The target was a sigma-70 RNA polymerase subunit from Zavarzinia, or possibly one domain of it. Its binding site was a largely hydrophobic surface formed by several helices and adjoining loops, with charged residues among them.

Target sequence: MSAAAGTAVITALLPVLRRFARKLAGSAAEGDDLLQESCERMLKYLRRTPEAEIGRAWCYAVVRNCWVDLHRRRSRHAAFTRPLAEDEDIDSLHTINAPDLHFDDIWRHVDRLPPIHRETILLCCIEDLSSEEAAAVLDVPAGTVRSRLARAKLALADAIGVEVSHG

The starting design, a 74-residue minibinder that met this site with its first and third helices, was: SDWAEDFEDFLKILISIFKDIDPEVDEEIKEMLAELKKAAEELDDEELEEIIQRFDRRLKRLLRDFKEDEEDDD

The predicted pose of the binder on its target:
Amino acid sequence: MSAAAGTAVITALLPVLRRFARKLAGSAAEGDDLLQESCERMLKYLRRTPEAEIGRAWCYAVVRNCWVDLHRRRSRHAAFTRPLAEDEDIDSLHTINAPDLHFDDIWRHVDRLPPIHRETILLCCIEDLSSEEAAAVLDVPAGTVRSRLARAKLALADAIGVEVSHG
Amino acid sequence: SDWAEDFEDFLKILISIFKDIDPEVDEEIKEMLAELKKAAEELDDEELEEIIQRFDRRLKRLLRDFKEDEEDDD
Repeated sequence: MSAAAGTAVITALLPVLRRFARKLAGSAAEGDDLLQESCERMLKYLRRTPEAEIGRAWCYAVVRNCWVDLHRRRSRHAAFTRPLAEDEDIDSLHTINAPDLHFDDIWRHVDRLPPIHRETILLCCIEDLSSEEAAAVLDVPAGTVRSRLARAKLALADAIGVEVSHG
Repeated sequence: SDWAEDFEDFLKILISIFKDIDPEVDEEIKEMLAELKKAAEELDDEELEEIIQRFDRRLKRLLRDFKEDEEDDD
């Protein structure tokens, strides 16, 4: 595809990539910084590889990999700088100003999931990526995505009091 | 508006959980999501907040009724 077509793909995806970056980073400010760095990487790649074919899975992968790199750098600098956030709650949902909304309970449970299960929920349930697309984002087999998703859904169902029978 | 998107994501997670468990619950949540998406395009934040609060109460009842049905089956 042309560099113009690749840029059009990125541009069309910016709203969903911003949402994903913000959830991944845990705040709007950190998410916006992550998106900016990710877009710089995407555009640099397109300039160096103008005939590359890119799709949404690739864009999500760039955002996720950029976050992994930034998180790894912060861990190496822990002795000299403070960590960005508590690592167990990378993607926390802020409470709506309306009291007693039930959805805060499920987001608390999502935030408590092991990171490998939580990112699978974000990609497959929220961003609506297929198992194959999420597998490409995470660099794992699609079967691994399916098993992680099944475990994450079981944990969430149990947390909200829904009994699930799987054969 | 961020909170409206978060509520949409909450509904999507519930749909993913219930689609293989209870088709009636799944269908009702999908209807709420479809209505919420239309409302988010057409309504201001105050109107949208009222709809979300109504949907949250509807969800609480739906989940409570589902849990009670599970307990009775035991």

All structures and binding effects described here were predicted by computation, and none is an experimental finding. Each variant applied its swaps to the baseline, meaning the best binder up to that point.

The first variant combined Leu63→Gln and Lys67→Gly in helix 3. Leu63 had no stable contact, while Lys67 hydrogen-bonded to the backbone of target Ile160 and lay against Gly161. The predicted verdict was that the pair destabilized binding. Gln63 took over the bond to target Ile160, and Gly67 held nothing. The lost packing, or glycine's tendency to loosen a helix, may have outweighed the replacement bond.

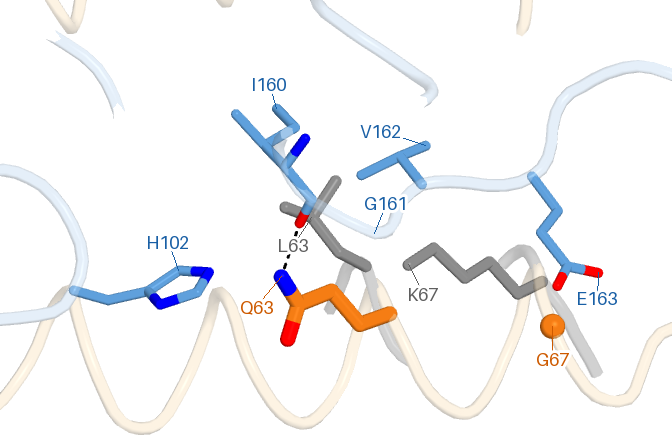
Lys67→Gly and Leu63→Gln near target His102 and Ile160 to Glu163, with the old binder overlaid on the new pose, old side chains gray, new ones orange and target residues blue. Each close-up shows one of several predicted models, with close polar atoms joined by dashes; the text follows the consensus of the predictions, so the two can differ.

Next came Glu8→Arg and Asp9→Gly in helix 1, with Phe55→Leu in helix 3. Only Asp9 had engaged the target, forming a salt bridge to Lys23 and resting on Trp107 and Ile126. This binder was expected to bind more avidly than the baseline, and replaced it. Gly9 only grazed target Trp107 and Ile126, Arg8 sat near the like-charged target Arg19, and Leu55 made no contact. Binder Asp6, however, gained packing against target Phe103 and a backbone hydrogen bond to Trp107. Removing a carboxylate from beside hydrophobic residues may have let the helix settle better, although no swap was tested alone.

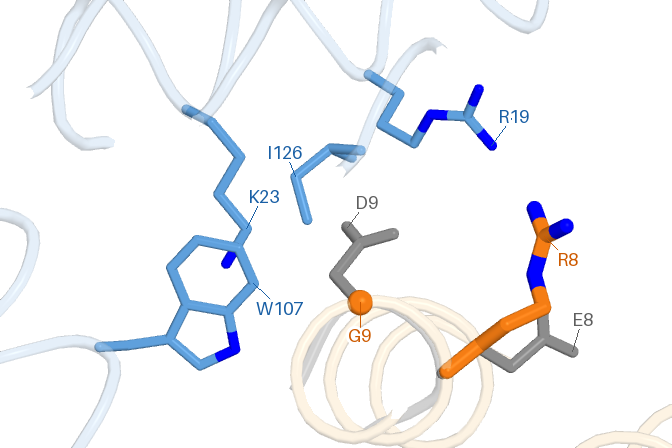
Asp9→Gly and Glu8→Arg with target Arg19, Lys23, Trp107 and Ile126.

Ser16→Ala in helix 1 was paired with Lys37→Glu in helix 2. The backbone of Ser16 hydrogen-bonded to target Lys153, and Lys37 had no partner on the target. With both swaps applied, predicted binding went up, and they were carried forward. Ala16 kept the bond and added contact with target Cys125, while Glu37 stayed uninvolved. Alanine favors helices and plausibly suited this nonpolar neighbor better than a hydroxyl did.

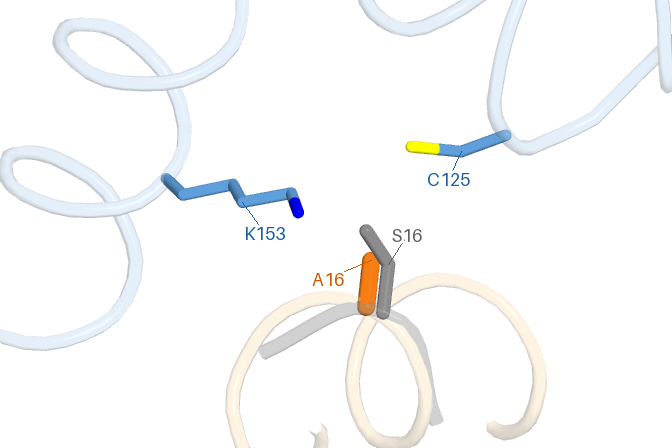
Ser16→Ala beside target Cys125 and Lys153.

Gly9→Met and Leu14→Val changed two lightly engaged helix 1 residues: Gly9 brushed target Trp107 and Ile126, and Leu14 brushed target Ile160. The change was computed to be strongly destabilizing for binding. Met9 reached target Arg19, Lys23, Trp107 and Ile126, whereas Val14 lost touch. Those added contacts did not explain the drop. Methionine may have crowded the site, or the β-branched valine may have weakened the helix.

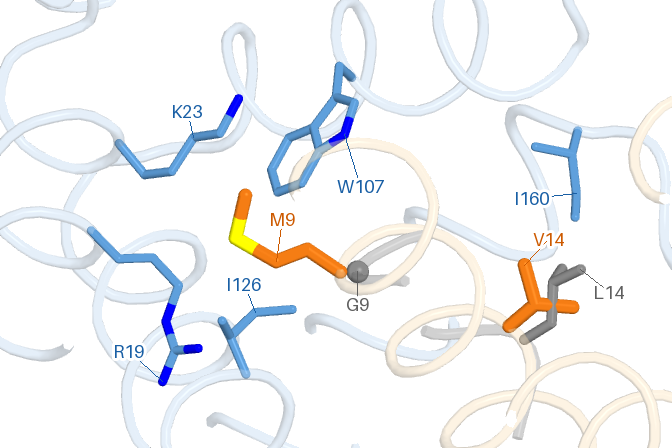
Gly9→Met and Leu14→Val among target Arg19, Lys23, Trp107, Ile126 and Ile160.

Another helix 1 variant carried Glu5→Asn and Lys12→Ile. Glu5 formed a salt bridge with target Arg19, while Lys12 formed one with target Asp128 and hydrogen-bonded to the backbone of Ile126. The resulting binder was predicted to bind far less avidly than the baseline. Asn5 made no lasting contact, and Ile12 lay against target Cys125 and Ile126. Hydrophobic packing apparently could not replace the lost polar interactions.

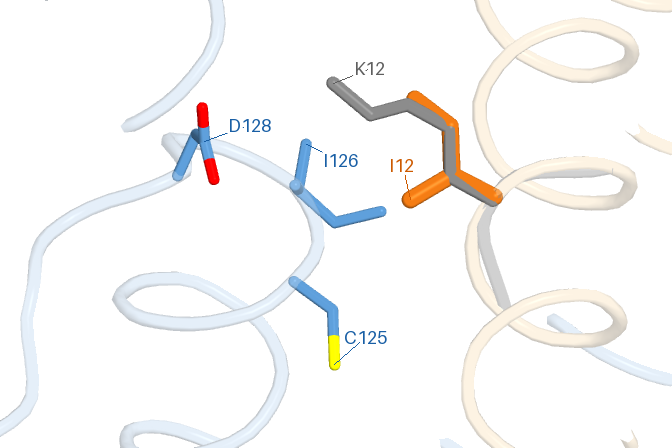
Lys12→Ile with target Cys125, Ile126 and Asp128.

Trp3→Pro and Glu70→Gln altered opposite ends of the chain. Trp3 rested on target Pro99 and Phe103, and Glu70 lay near the similarly negative target Glu163. When these swaps were made, modelled binding stayed about flat, and the baseline stood. Pro3 disengaged, while Gln70 packed against target Glu163 and hydrogen-bonded to its backbone. Either a loss and a gain cancelled, or neither position mattered much.

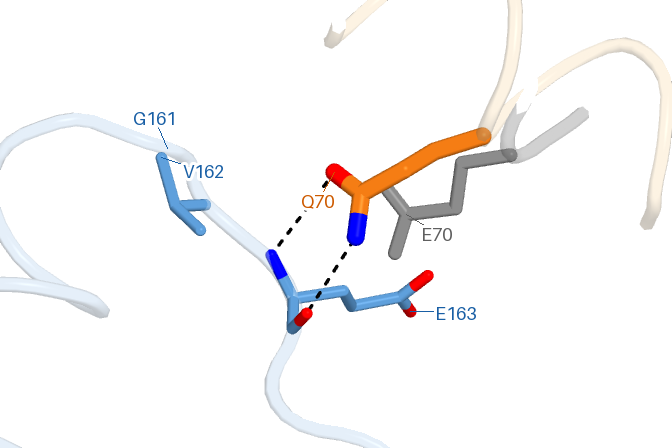
Glu70→Gln beside target Gly161, Val162 and Glu163.

Lys12→Ala was then combined with Ala16→Gly. Lys12 held target Asp128 and the Ile126 backbone, and Ala16 touched target Cys125 and bonded to Lys153. The prediction was a large destabilization of binding. Ala12 only skimmed target Cys125 and Ile126, and Gly16 retained just the backbone bond. A second steep fall on replacing Lys12 suggested that its polar contacts mattered, though a glycine within the helix could also have contributed.

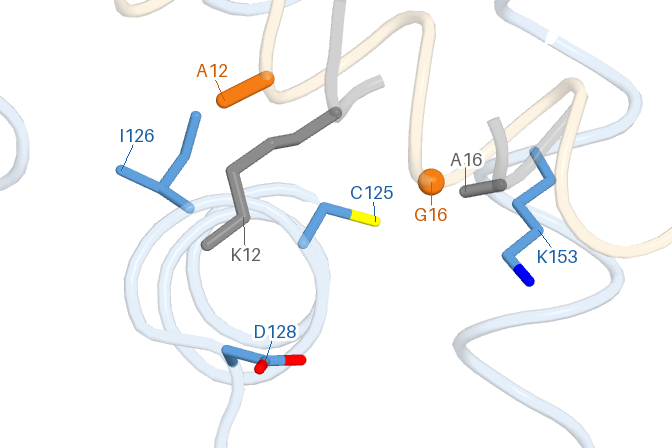
Lys12→Ala and Ala16→Gly with target Cys125, Ile126, Asp128 and Lys153.

The next swaps were Ile13→Tyr and Glu70→Lys. Ile13, on helix 1, nestled against target Ile106, Trp107 and Ile126, while Glu70 sat near target Glu163. This variant was expected to bind much less avidly than the baseline. It could not be placed reliably on the target, so no new contacts could be read. A likely cause was that tyrosine, larger and more polar, did not fit the hydrophobic space that isoleucine had filled, but the charge reversal was not ruled out.

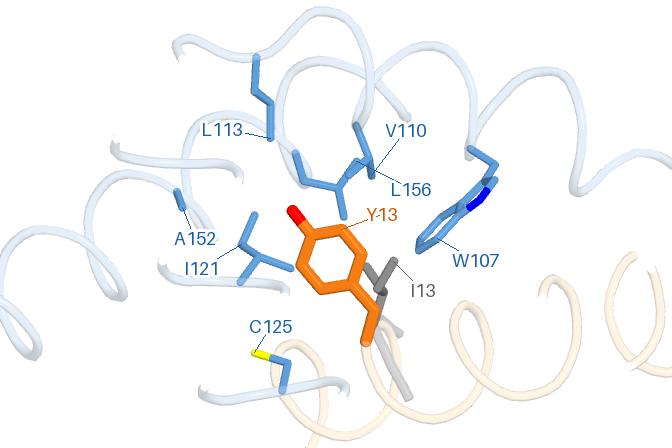
Ile13→Tyr with target Trp107, Val110, Leu113, Ile121, Cys125, Ala152 and Leu156.

Asp6→Asn, Arg8→Lys and Phe66→Tyr came together. Asp6 formed a salt bridge to target Lys23, contacted Phe103 and Trp107, and lay near the negative Asp104. Arg8 was close to target Arg19, and Phe66, on helix 3, leaned on target Val162. With all three applied, predicted binding was essentially level, and none was kept. Asn6 hydrogen-bonded to target Lys23 and preserved the aromatic contacts, while Lys8 and Tyr66 had the same neighbors as their predecessors. Each swap seemed to conserve the chemistry its position needed.

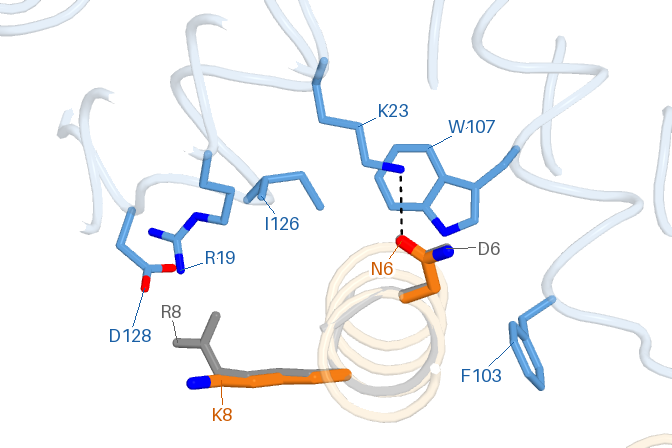
Asp6→Asn and Arg8→Lys near target Arg19, Lys23, Phe103 and Trp107.

Another variant joined Phe7→Ala in helix 1 to Lys60→Ser and Phe66→His in helix 3. Phe7 packed against target Phe103, Lys60 grazed target Leu101, and Phe66 covered target Val162. The set was computed to destabilize binding. Ala7 still reached target Phe103, but Ser60 and His66 made only glancing contact with target His102 and Val162, respectively. Giving up two phenylalanines probably reduced hydrophobic burial, though their shares could not be separated.

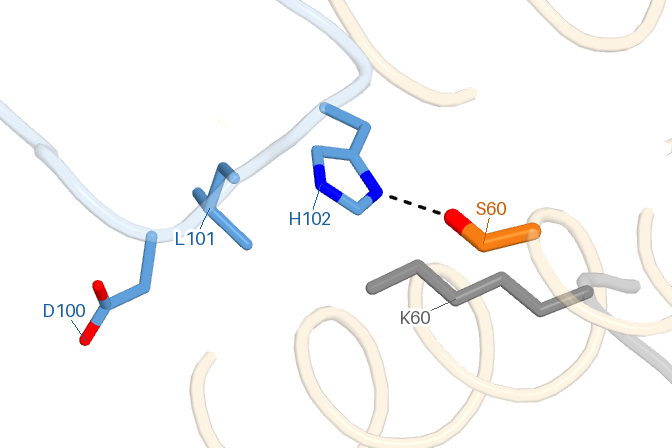
Lys60→Ser beside target Asp100, Leu101 and His102.

Leu14→His was tried with Glu70→Gln. Leu14 had only fleeting contact with target Ile160, and Glu70 was still near target Glu163. The binder was predicted to bind about as avidly as the baseline, which remained in place. His14 met target Ile106, and Gln70 again bonded to the backbone of target Glu163, while binder Asp6 lost its packing on target Trp107. The new contacts appeared to bring little net benefit.

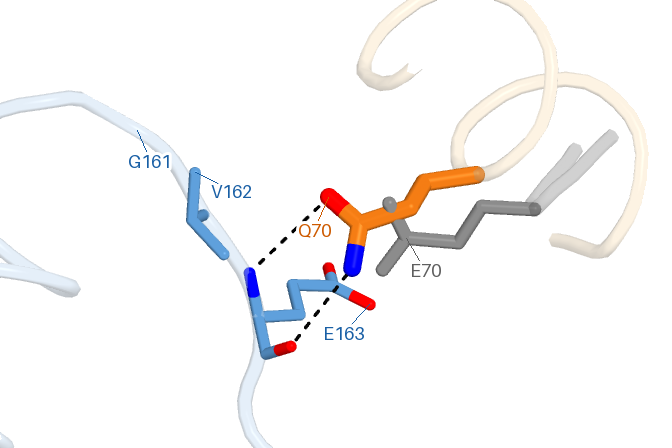
Glu70→Gln against target Gly161, Val162 and Glu163.

Asp2→Ile and Phe10→Ala both fell in helix 1, where Asp2 brushed target Arg22 and Phe10 pressed on target Phe103 and Ile106. Once they were applied, computed binding rose, and this variant became the baseline. Ile2 had no stable contact, and Ala10 retained both of phenylalanine's partners. Elsewhere, binder Ile13 traded target Ile106 for Ile121, binder Ile52 reached target Phe103, and binder Asp56 regained a hydrogen bond to the backbone of target His102. Binder Arg8 also no longer sat near target Arg19. The smaller residue at position 10 may have let helix 3 approach more closely, although its effect was not isolated.

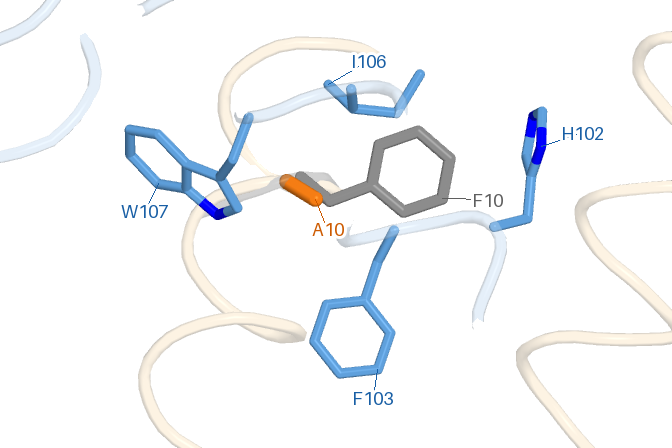
Phe10→Ala with target His102, Phe103, Ile106 and Trp107.

Ile17→Val and Lys60→Ser followed. Ile17, on helix 1, sat against target Leu156 and Ala157, and Lys60 now lay on target His102. The modelled verdict was neutral for binding, so neither was adopted. Val17 kept both partners and Ser60 hydrogen-bonded to target His102, but binder Ala16 and Asp20 lost their backbone bond and salt bridge, respectively, to target Lys153. The new bond may have offset those losses.

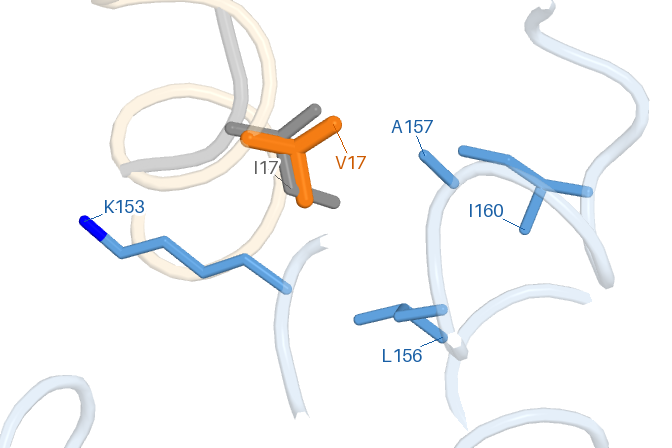
Ile17→Val near target Lys153, Leu156, Ala157 and Ile160.

Glu5→Lys, Ala16→Leu and Lys19→Glu ran along helix 1. Glu5 rested on target Arg19, Ala16 bonded through its backbone to target Lys153, and binder Lys19 just reached that same lysine. This binder was expected to bind less avidly than the baseline. Lys5 scarcely met target Arg19, Leu16 packed against target Lys153 without the hydrogen bond, and Glu19 formed no salt bridge. Leucine may have been too bulky, and a positive charge near the target's arginine may have added to the cost.

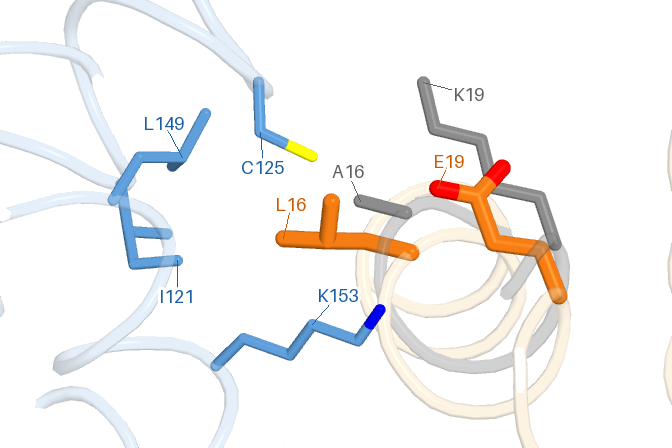
Ala16→Leu and Lys19→Glu with target Ile121, Cys125, Leu149 and Lys153.

Ile17→Val returned alongside Leu59→Phe in helix 3. Ile17 contacted target Leu156 and Ala157, and Leu59 contacted target His102. With this pair in place, predicted binding went down. Both positions kept their partners and Phe59 added target Ile106, but the links from binder Ala16 and Asp20 to target Lys153 vanished again, and binder Trp3 left target Phe103. The larger ring may have shifted the fit, or valine may have carried a cost that went uncompensated this time.

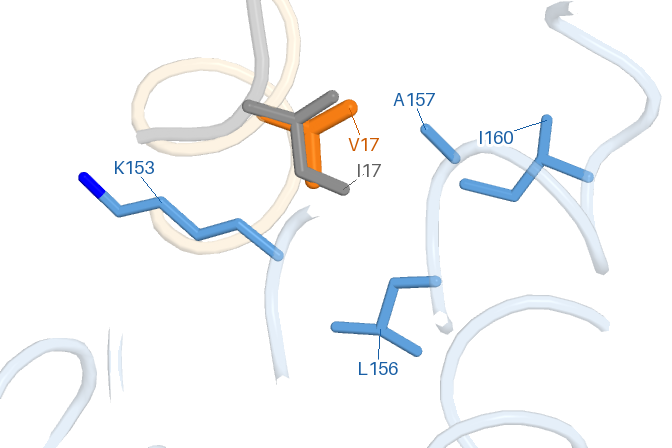
Ile17→Val among target Lys153, Leu156, Ala157 and Ile160.

Met32→Leu in helix 2 was paired with Glu70→Gln. Met32 had no steady partner on the target, and Glu70 lay against target Glu163. The change was predicted to be neutral for binding, and the baseline was retained. Leu32 stayed off the interface, and Gln70 once more added a hydrogen bond to the backbone of target Glu163. That bond had now appeared in three variants without a gain, perhaps because water competes well for such a loop.

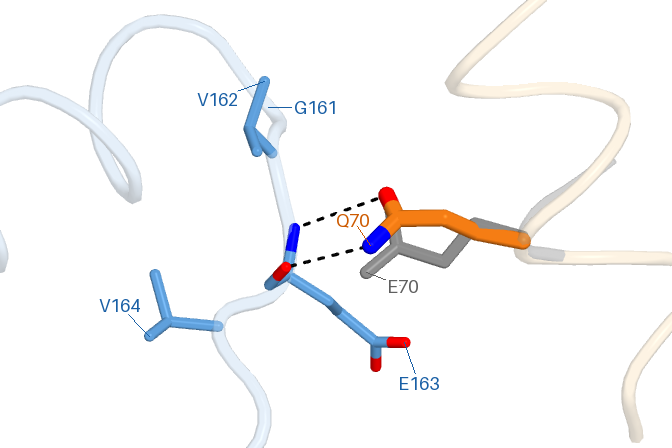
Glu70→Gln with target Gly161, Val162, Glu163 and Val164.

The best design overall was the baseline established by Asp2→Ile and Phe10→Ala, which also carried Glu8→Arg, Asp9→Gly, Ser16→Ala, Lys37→Glu and Phe55→Leu. It was predicted to bind far better than the starting design, with a confidently modelled interface.

Its sequence was: SIWAEDFRGALKILIAIFKDIDPEVDEEIKEMLAELEKAAEELDDEELEEIIQRLDRRLKRLLRDFKEDEEDDD

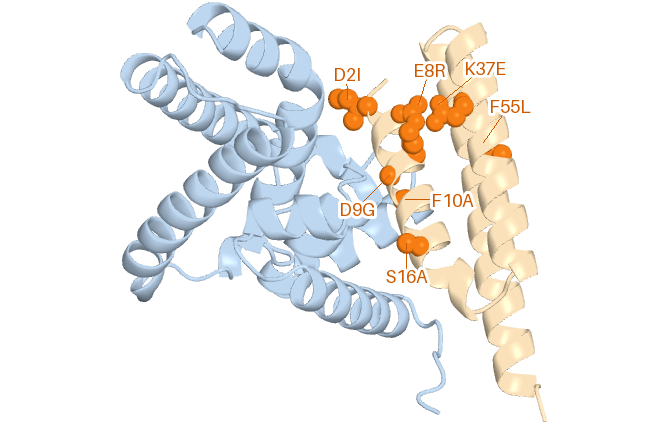
The whole final complex, with the target pale blue, the binder pale orange and side chains that differ from the start as orange spheres.

Taken together, the predictions favored a binder anchored through helix 1. They favored an aliphatic Ile13 against target Trp107, Ile121 and Ile126, and a long, positive Lys12 reaching target Asp128 and the Ile126 backbone. Binder Ile17 covered target Leu156 and Ala157, while binder Ala16 and Asp20 held target Lys153. Either aspartate or asparagine at position 6 served as a partner for target Lys23. Around target His102 and Phe103, the best design placed Phe7, Ile52 and Leu59 for packing and Asp56 for hydrogen bonds to the backbone. Farther along helix 3, phenylalanine or tyrosine at position 66 suited target Val162.

The predictions also favored small side chains between these anchors, with glycine at binder position 9 and alanine at 10 and 16. Because swaps always came in groups, each preference remained an inference. The changes to avoid, on that evidence, were replacing Lys12 with a nonpolar residue, adding bulk at 9, 13, 16 or 59, giving up the acid at 5, removing both Phe7 and Phe66, and putting glycine at 16 or 67.